The site on this DUF192 domain-containing protein from Chitinimonas koreensis posed a mixed chemical problem. Leucines and aromatic rings lay among positively charged arginines, so a binder had to cover greasy surface while accommodating charge right beside it. Every structure and outcome described here was computed, and none was measured in a lab.

The target sequence: MSTATTAAAAAAGFGLPRATLALPAGPLELHLAHRLLPRLRGLLGRRPLRRGEGLSLAPCNSVHTFGMRYPIDVLFLDRADRIVAIRPALPPWRLALCGSAWRVVELPAGDAARLGLERGQQLPPVTETP

The starting design, a 90-residue helical minibinder: DEKLEELFKKALELYKKPRENEEYDEEENDEFSDLFIELVKEALESGKAEEVAKAFIDKAVANEKNEEAREQAKEALQDAFDAMADIVRQ

This is the structural model for those sequences.
């Protein structure tokens, strides 16, 4: 088990800008799907997210899992990056809509709980890491 | 046609349902997911998928005054229609 699963290594292979959030429970590395085509693609045709890795869709207040084969955790954030709702383990073949959200973050199923993420929590601003 | 109109009305009504605090409601979203899937299937079977998608989206965002939010809702709904339609066609 000498291969490191770091935030930087987890981010490799998506071809998107990144942001690293320093959370109390550990880092969360986000791929930033902020342009139209990456937002539409989402996770489809990509490898599954790893623990401590997420996909940020912004501006966005909804996601679907049509065509997926595994569940994901979904965070809904407002413009200030406060968590307004969490759908844990959203199964395939669903839509998840949250009208007050401006950003959606997709995580591996179970990772929201592992990171101690809760509704109402203020996250660090999701801004591209240089 | 009558089934398509009923699905359209029900899905649109649930999409637009006013919510205090605009919180995510898991049960309502799952109900919408079921209606949305059936709507797309029926629209494709009737040969009206493009027309239904445009009409649904236009009505879904009709009351949204924030231009950025309206554009994003349109994009999200169009993506969902396209994704489901692609799958149904397979």
């Amino acid at each position: 088990m000498s291969t490191a699963t770091t935030a930087a290594a987890a981010a490799a292979g998506f071809g998107l800008p990144r942001a690293t959030l320093a959370l109390p429970a550990g880092p969360l590395e986000l791929h930033l799907a902020h342009r139209l085509l990456p937002r539409l693609r989402g996770l489809l045709g990509r490898r599954p997210l790893r623990r401590g890795e997420g996909l940020s869709l912004a501006p966005c207040n909804s996601v679907h899992t049509f065509g997926m084969r595994y569940p994901i955790d979904v965070l809904f954030l407002d413009r200030a990056d406060r968590i307004v709702a969490i759908r844990p383990a959203l199964p395939p073949w669903r839509l998840a809509l949250c009208g007050s959200a401006w950003r959606v973050v997709e995580l591996p199923a179970g990772d929201a709980a592992r990171l101690g993420l809760e509704r109402g929590q203020q996250l660090p601003p999701v801004t591209e890491t240089p | 046609d009558e089934k398509l109109e009923e699905l359209f009305k029900k899905a649109l009504e649930l999409y637009k349902k006013p919510r205090e605090n605009e919180e995510y409601d898991e049960e309502e979203n799952d109900e919408f997911s079921d209606l949305f899937i059936e709507l797309v299937k029926e629209a494709l079977e009737s040969g009206k998928a493009e027309e239904v998608a445009k009409a649904f989206i236009d009505k879904a965002v009709a009351n949204e005054k924030n231009e950025e939010a309206r554009e994003q809702a349109k994009e999200a709904l169009q993506d969902a229609f396209d994704a489901m339609a692609d799958i149904v066609r397979q």

Each mutant carried one replacement in the binder and was compared with the parent, meaning the best design up to that point.

## F36L

With F36L, the binder ended up with worse predicted binding. Its F36, on helix 2, had packed against the target's F66 and L95, whereas leucine only grazed L95. The binder's M84 also lost touch with the target's W93. The smaller side chain probably left this hydrophobic patch underfilled, and the parent was kept.

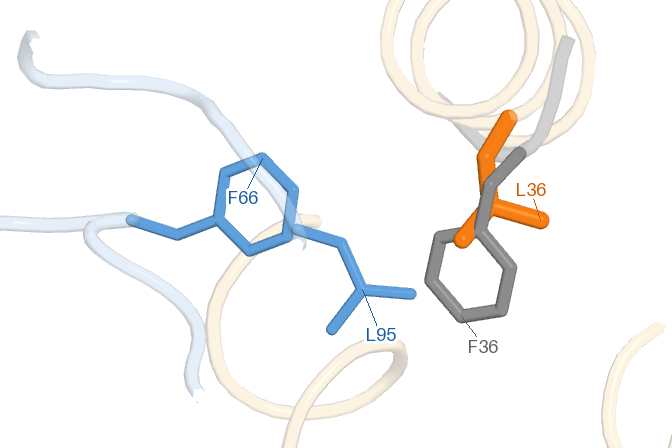
F36L near the target's F66 and L95, with the old side chain in gray, the new one in orange and target residues in blue. Each close-up shows one of several predicted models, with close polar atoms joined by dashes; a bond that most other predictions lack is treated as absent in the text.

## D79E

Once D79E was in the sequence, predicted affinity was essentially unchanged. On binder helix 4, aspartate had touched the target's L40 and hydrogen-bonded to its H64. The longer glutamate kept only the L40 contact, and the binder's E68 lost a salt bridge to the target's R79. Neither loss seemed costly, but the replacement was not adopted.

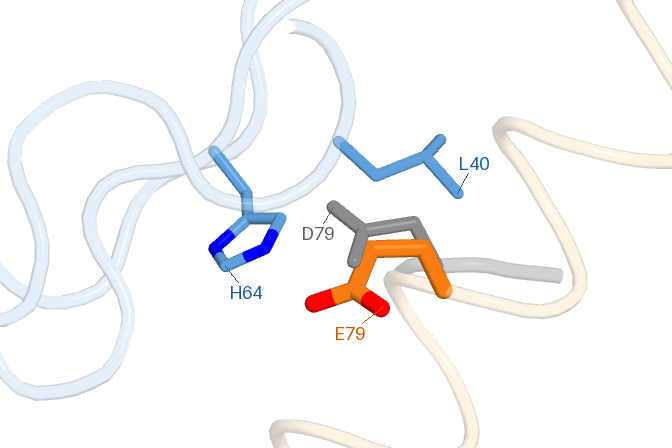
D79E beside the target's L40 and H64.

## F36N

F36N sent predicted binding down sharply. The model could no longer place the binder with confidence, so no new contacts could be read. Small, polar asparagine was presumably an even poorer partner than leucine for the target's F66 and L95. Phenylalanine stayed.

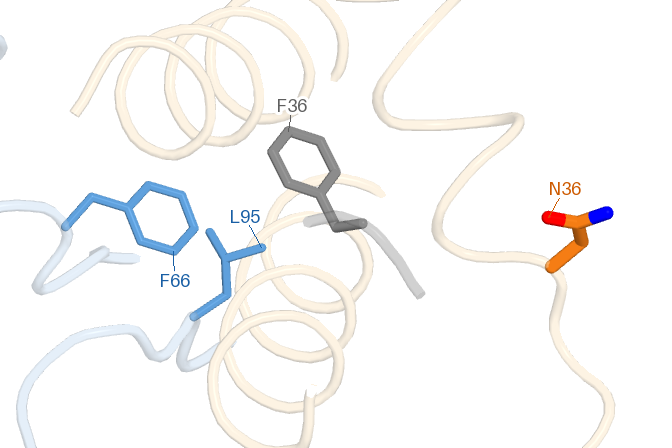
F36N laid onto the parent's pose, with the target's F66 and L95.

## I87L

Computed affinity following I87L turned out higher. Isoleucine, on binder helix 4, had rested against the target's F66 and W93, and leucine kept both while also reaching G67. The two side chains are equal in size but branch at different points, so the gain may have come from a closer fit. This mutant became the parent.

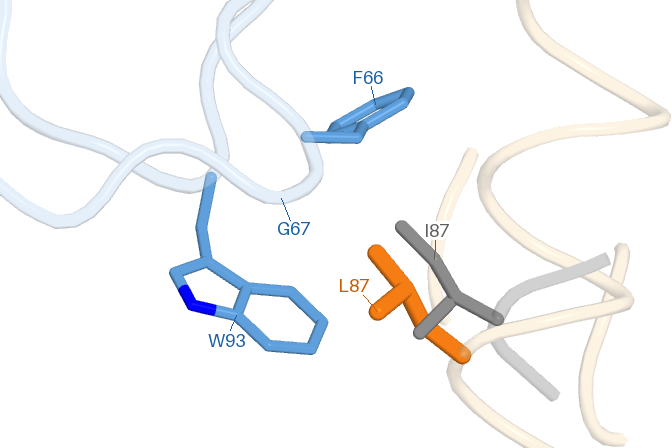
I87L against the target's F66, G67 and W93.

## P18A

On this prediction, P18A made binding stronger, and it was carried forward. Direct contacts did not explain why, since both residues merely brushed the target's L97 and G99. Elsewhere, the binder's I37 gained the target's W93, while its N29 and Q72 slipped off A96 and C60. Proline strains helices, so alanine may simply have suited binder helix 1 better.

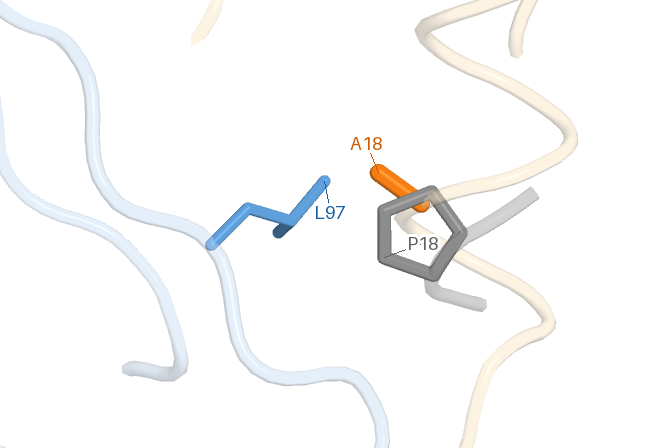
P18A near the target's L97.

## D30F

As for D30F, the binder was predicted to bind less well. Aspartate, on helix 2, had formed salt bridges with the target's R87 and R94. Phenylalanine packed against P91 and R94 and kept a backbone hydrogen bond to R94, but had no charge to offer. The binder's Y24 also lost part of its hold, including a hydrogen bond to R87. The new packing apparently could not compensate, and the mutant was dropped.

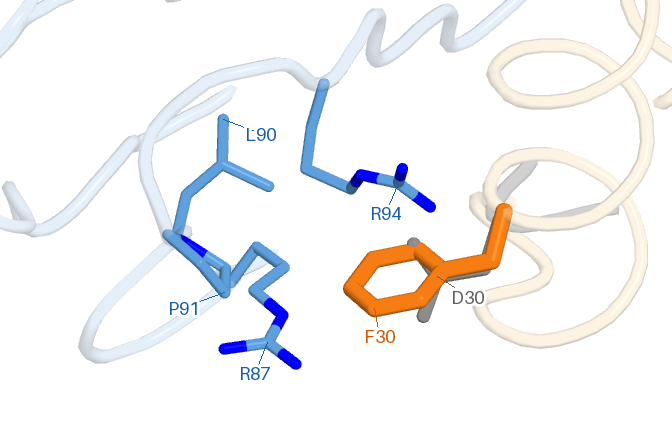
D30F among the target's R87, L90, P91 and R94.

## D30Q

With D30Q in the sequence, modelled affinity was far lower. Glutamine gave up the salt bridges and hardly reached the target's R94. The binder's D34 lost its own bridge to R94, and its Y24 loosened again. With a polar and a hydrophobic substitute both falling short, negative charge seemed to be what mattered here. Aspartate remained.

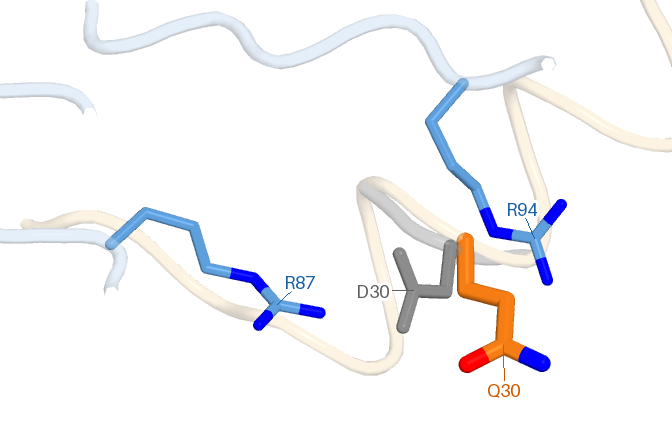
D30Q beside the target's R87 and R94.

## D34E

Predicted binding went down with D34E. One turn further along binder helix 2, aspartate had paired with the target's R94, but glutamate made no lasting contact. The charge was the same, which suggested that the extra methylene left the acid poorly placed. The parent stood.

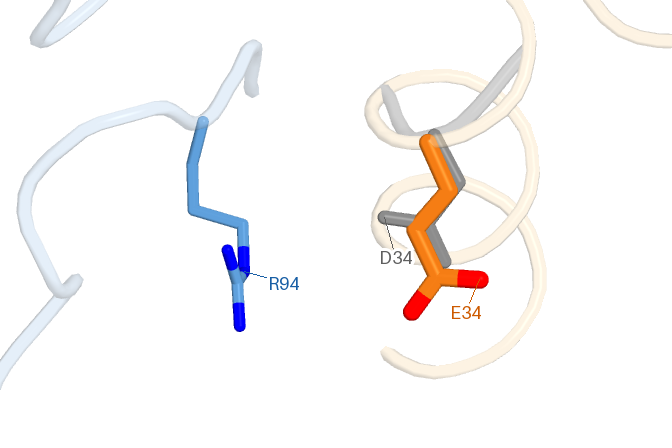
D34E near the target's R94.

## R19F

After R19F, computed affinity turned out higher. Arginine, on binder helix 1, had only skimmed the target's N61, L97 and G99. Phenylalanine packed against them all, and its backbone hydrogen-bonded to that of G99. Some contacts faded elsewhere, but the binder's E68 and A69 gained polar links to the target. A flat, uncharged ring probably settled onto this patch more readily than a flexible cation. This mutant became the parent.

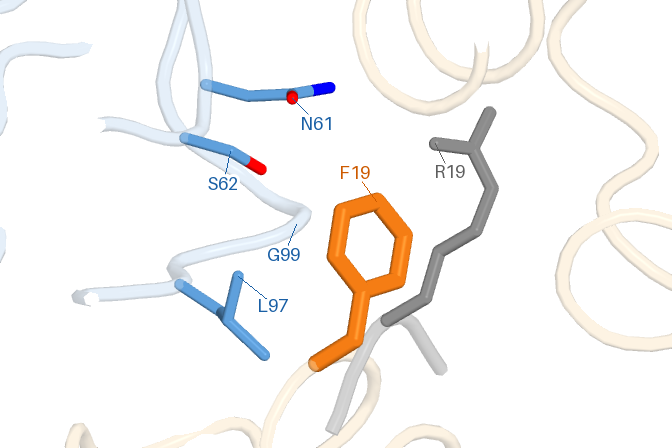
R19F with the target's N61, S62, L97 and G99.

## A80G

On this prediction, A80G made little difference to binding. Alanine, on binder helix 4, had nestled against the target's H64 and F66, which glycine scarcely touched. The binder's Q72 meanwhile picked up hydrogen bonds to the target's N61. Either the methyl group contributed little or those bonds offset its loss. Alanine was retained.

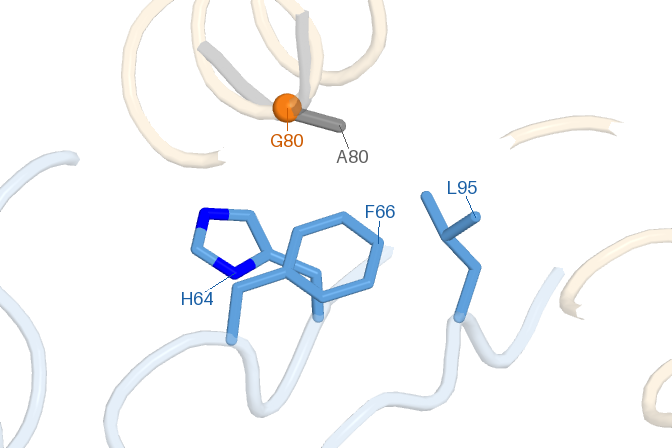
A80G near the target's H64, F66 and L95.

## D79E in a new background

Tried on the updated parent, D79E left the binder with about the same predicted binding. Glutamate again kept contact with the target's L40 and gave up the hydrogen bond to H64, adding to the evidence that this bond was dispensable. The parent did not change.

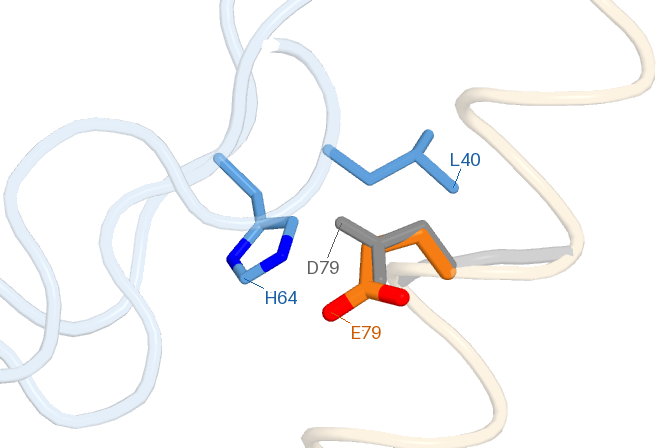
D79E in the later parent, beside the target's L40 and H64.

## E75L

Once E75L was in place, expected affinity was roughly unchanged. Glutamate, on binder helix 4, had lain against the target's L36 and formed a salt bridge with its R39. Leucine preserved only the packing. Salt bridges compete with water, and this one may have been worth little. The mutant was set aside.

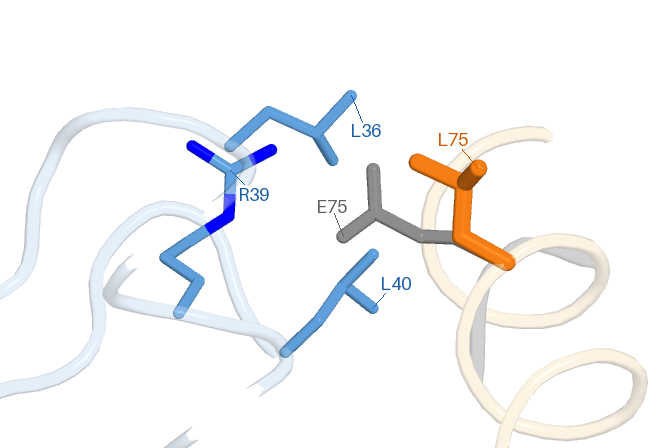
E75L by the target's L36, R39 and L40.

## E68Q

Predicted binding stayed about level with E68Q. Glutamate, also on binder helix 4, had paired with the target's R79 and hydrogen-bonded to its W102. Neutral glutamine abandoned both and leaned on P59 instead. The charge appeared to be optional, though removing it earned no place in the parent.

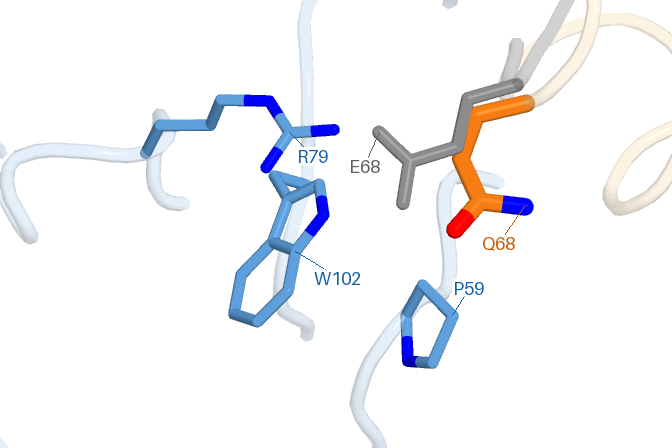
E68Q among the target's P59, R79 and W102.

## D79F

Modelled affinity following D79F turned out much the same. The ring lost aspartate's hydrogen bond to the target's H64 but spread across its L36, R39 and L40, while the binder's Q72 gained bonds to N61. Acids and an aromatic ring had now fared alike, suggesting a permissive position. Aspartate was kept.

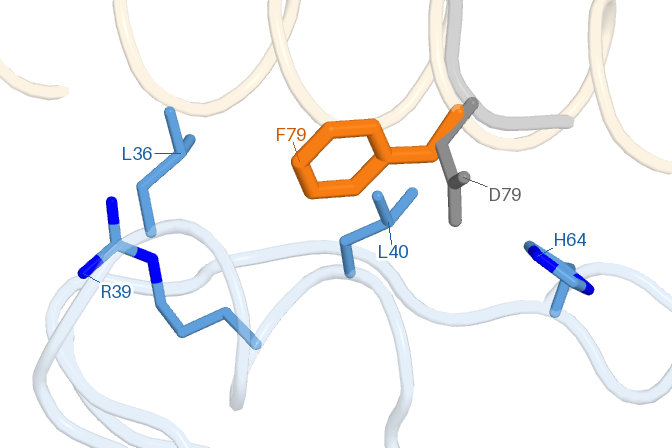
D79F with the target's L36, R39, L40 and H64.

## A80L

On this prediction, A80L made binding far weaker. Leucine kept alanine's contacts with the target's H64 and F66 and added L95, yet the binder's F19, E68 and A69 lost their hydrogen bonds to G99, W102 and N61. Since glycine had been tolerated, the likely problem was bulk that pushed the binder out of position. The mutant was discarded.

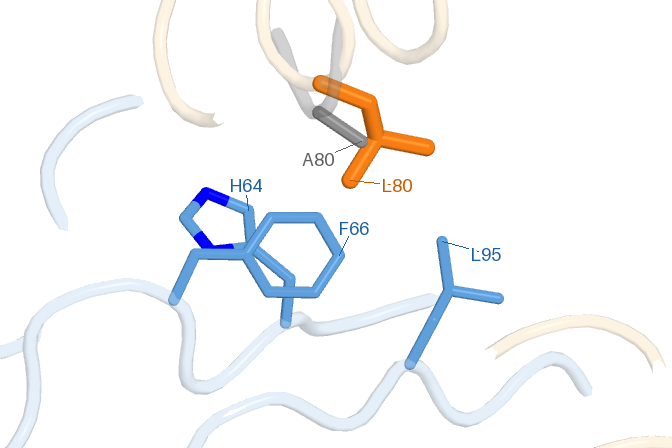
A80L against the target's H64, F66 and L95.

## E68K

As for E68K, the binder ended up with predicted binding close to the parent's. Lysine traded glutamate's salt bridge for a like charge near the target's R79, and packed against W102 instead of hydrogen-bonding to it. Even charge reversal was tolerated, so that bridge probably mattered little. The parent was retained.

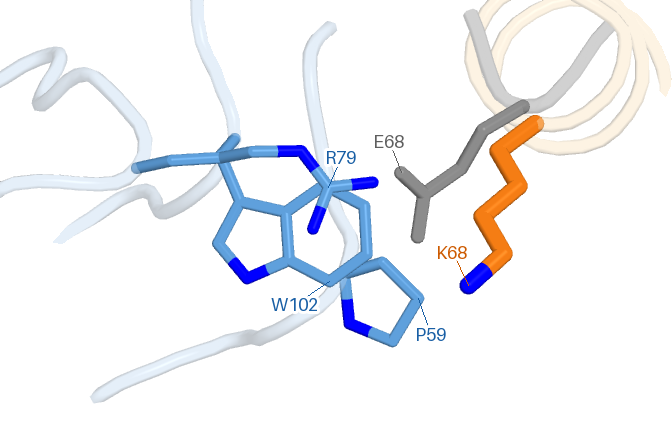
E68K near the target's P59, R79 and W102.

## What the target wanted

The best design carried I87L, P18A and R19F, and was predicted to bind far better than the starting one, with a confidently modelled interface.

Its sequence: DEKLEELFKKALELYKKAFENEEYDEEENDEFSDLFIELVKEALESGKAEEVAKAFIDKAVANEKNEEAREQAKEALQDAFDAMADLVRQ

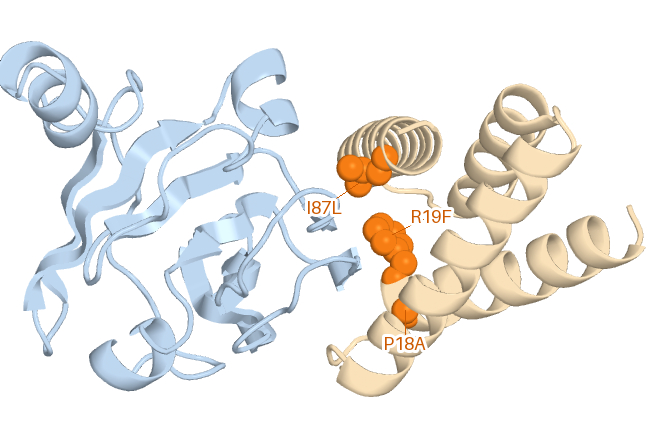
The whole final complex, with the target in pale blue, the binder in pale orange and side chains that differ from the start as orange spheres.

The predictions favored well-fitted hydrophobic side chains on the binder: phenylalanine at 36 against the target's F66 and L95, leucine at 87 against F66, G67 and W93, and phenylalanine at 19 over N61, L97 and G99. They also preferred alanine to proline at 18. The binder's Y15, Y24, F32, I37 and M84 added packing, although their importance was never tested.

Charge seemed to count most at the target's R87 and R94, where the predictions favored aspartates at binder positions 30 and 34. Binder positions 68, 75 and 79 accepted quite different chemistry. The changes to avoid were a smaller or polar residue at 36, a neutral one at 30, a longer acid at 34, and bulk at 80, where the target appeared to leave room only for a small residue.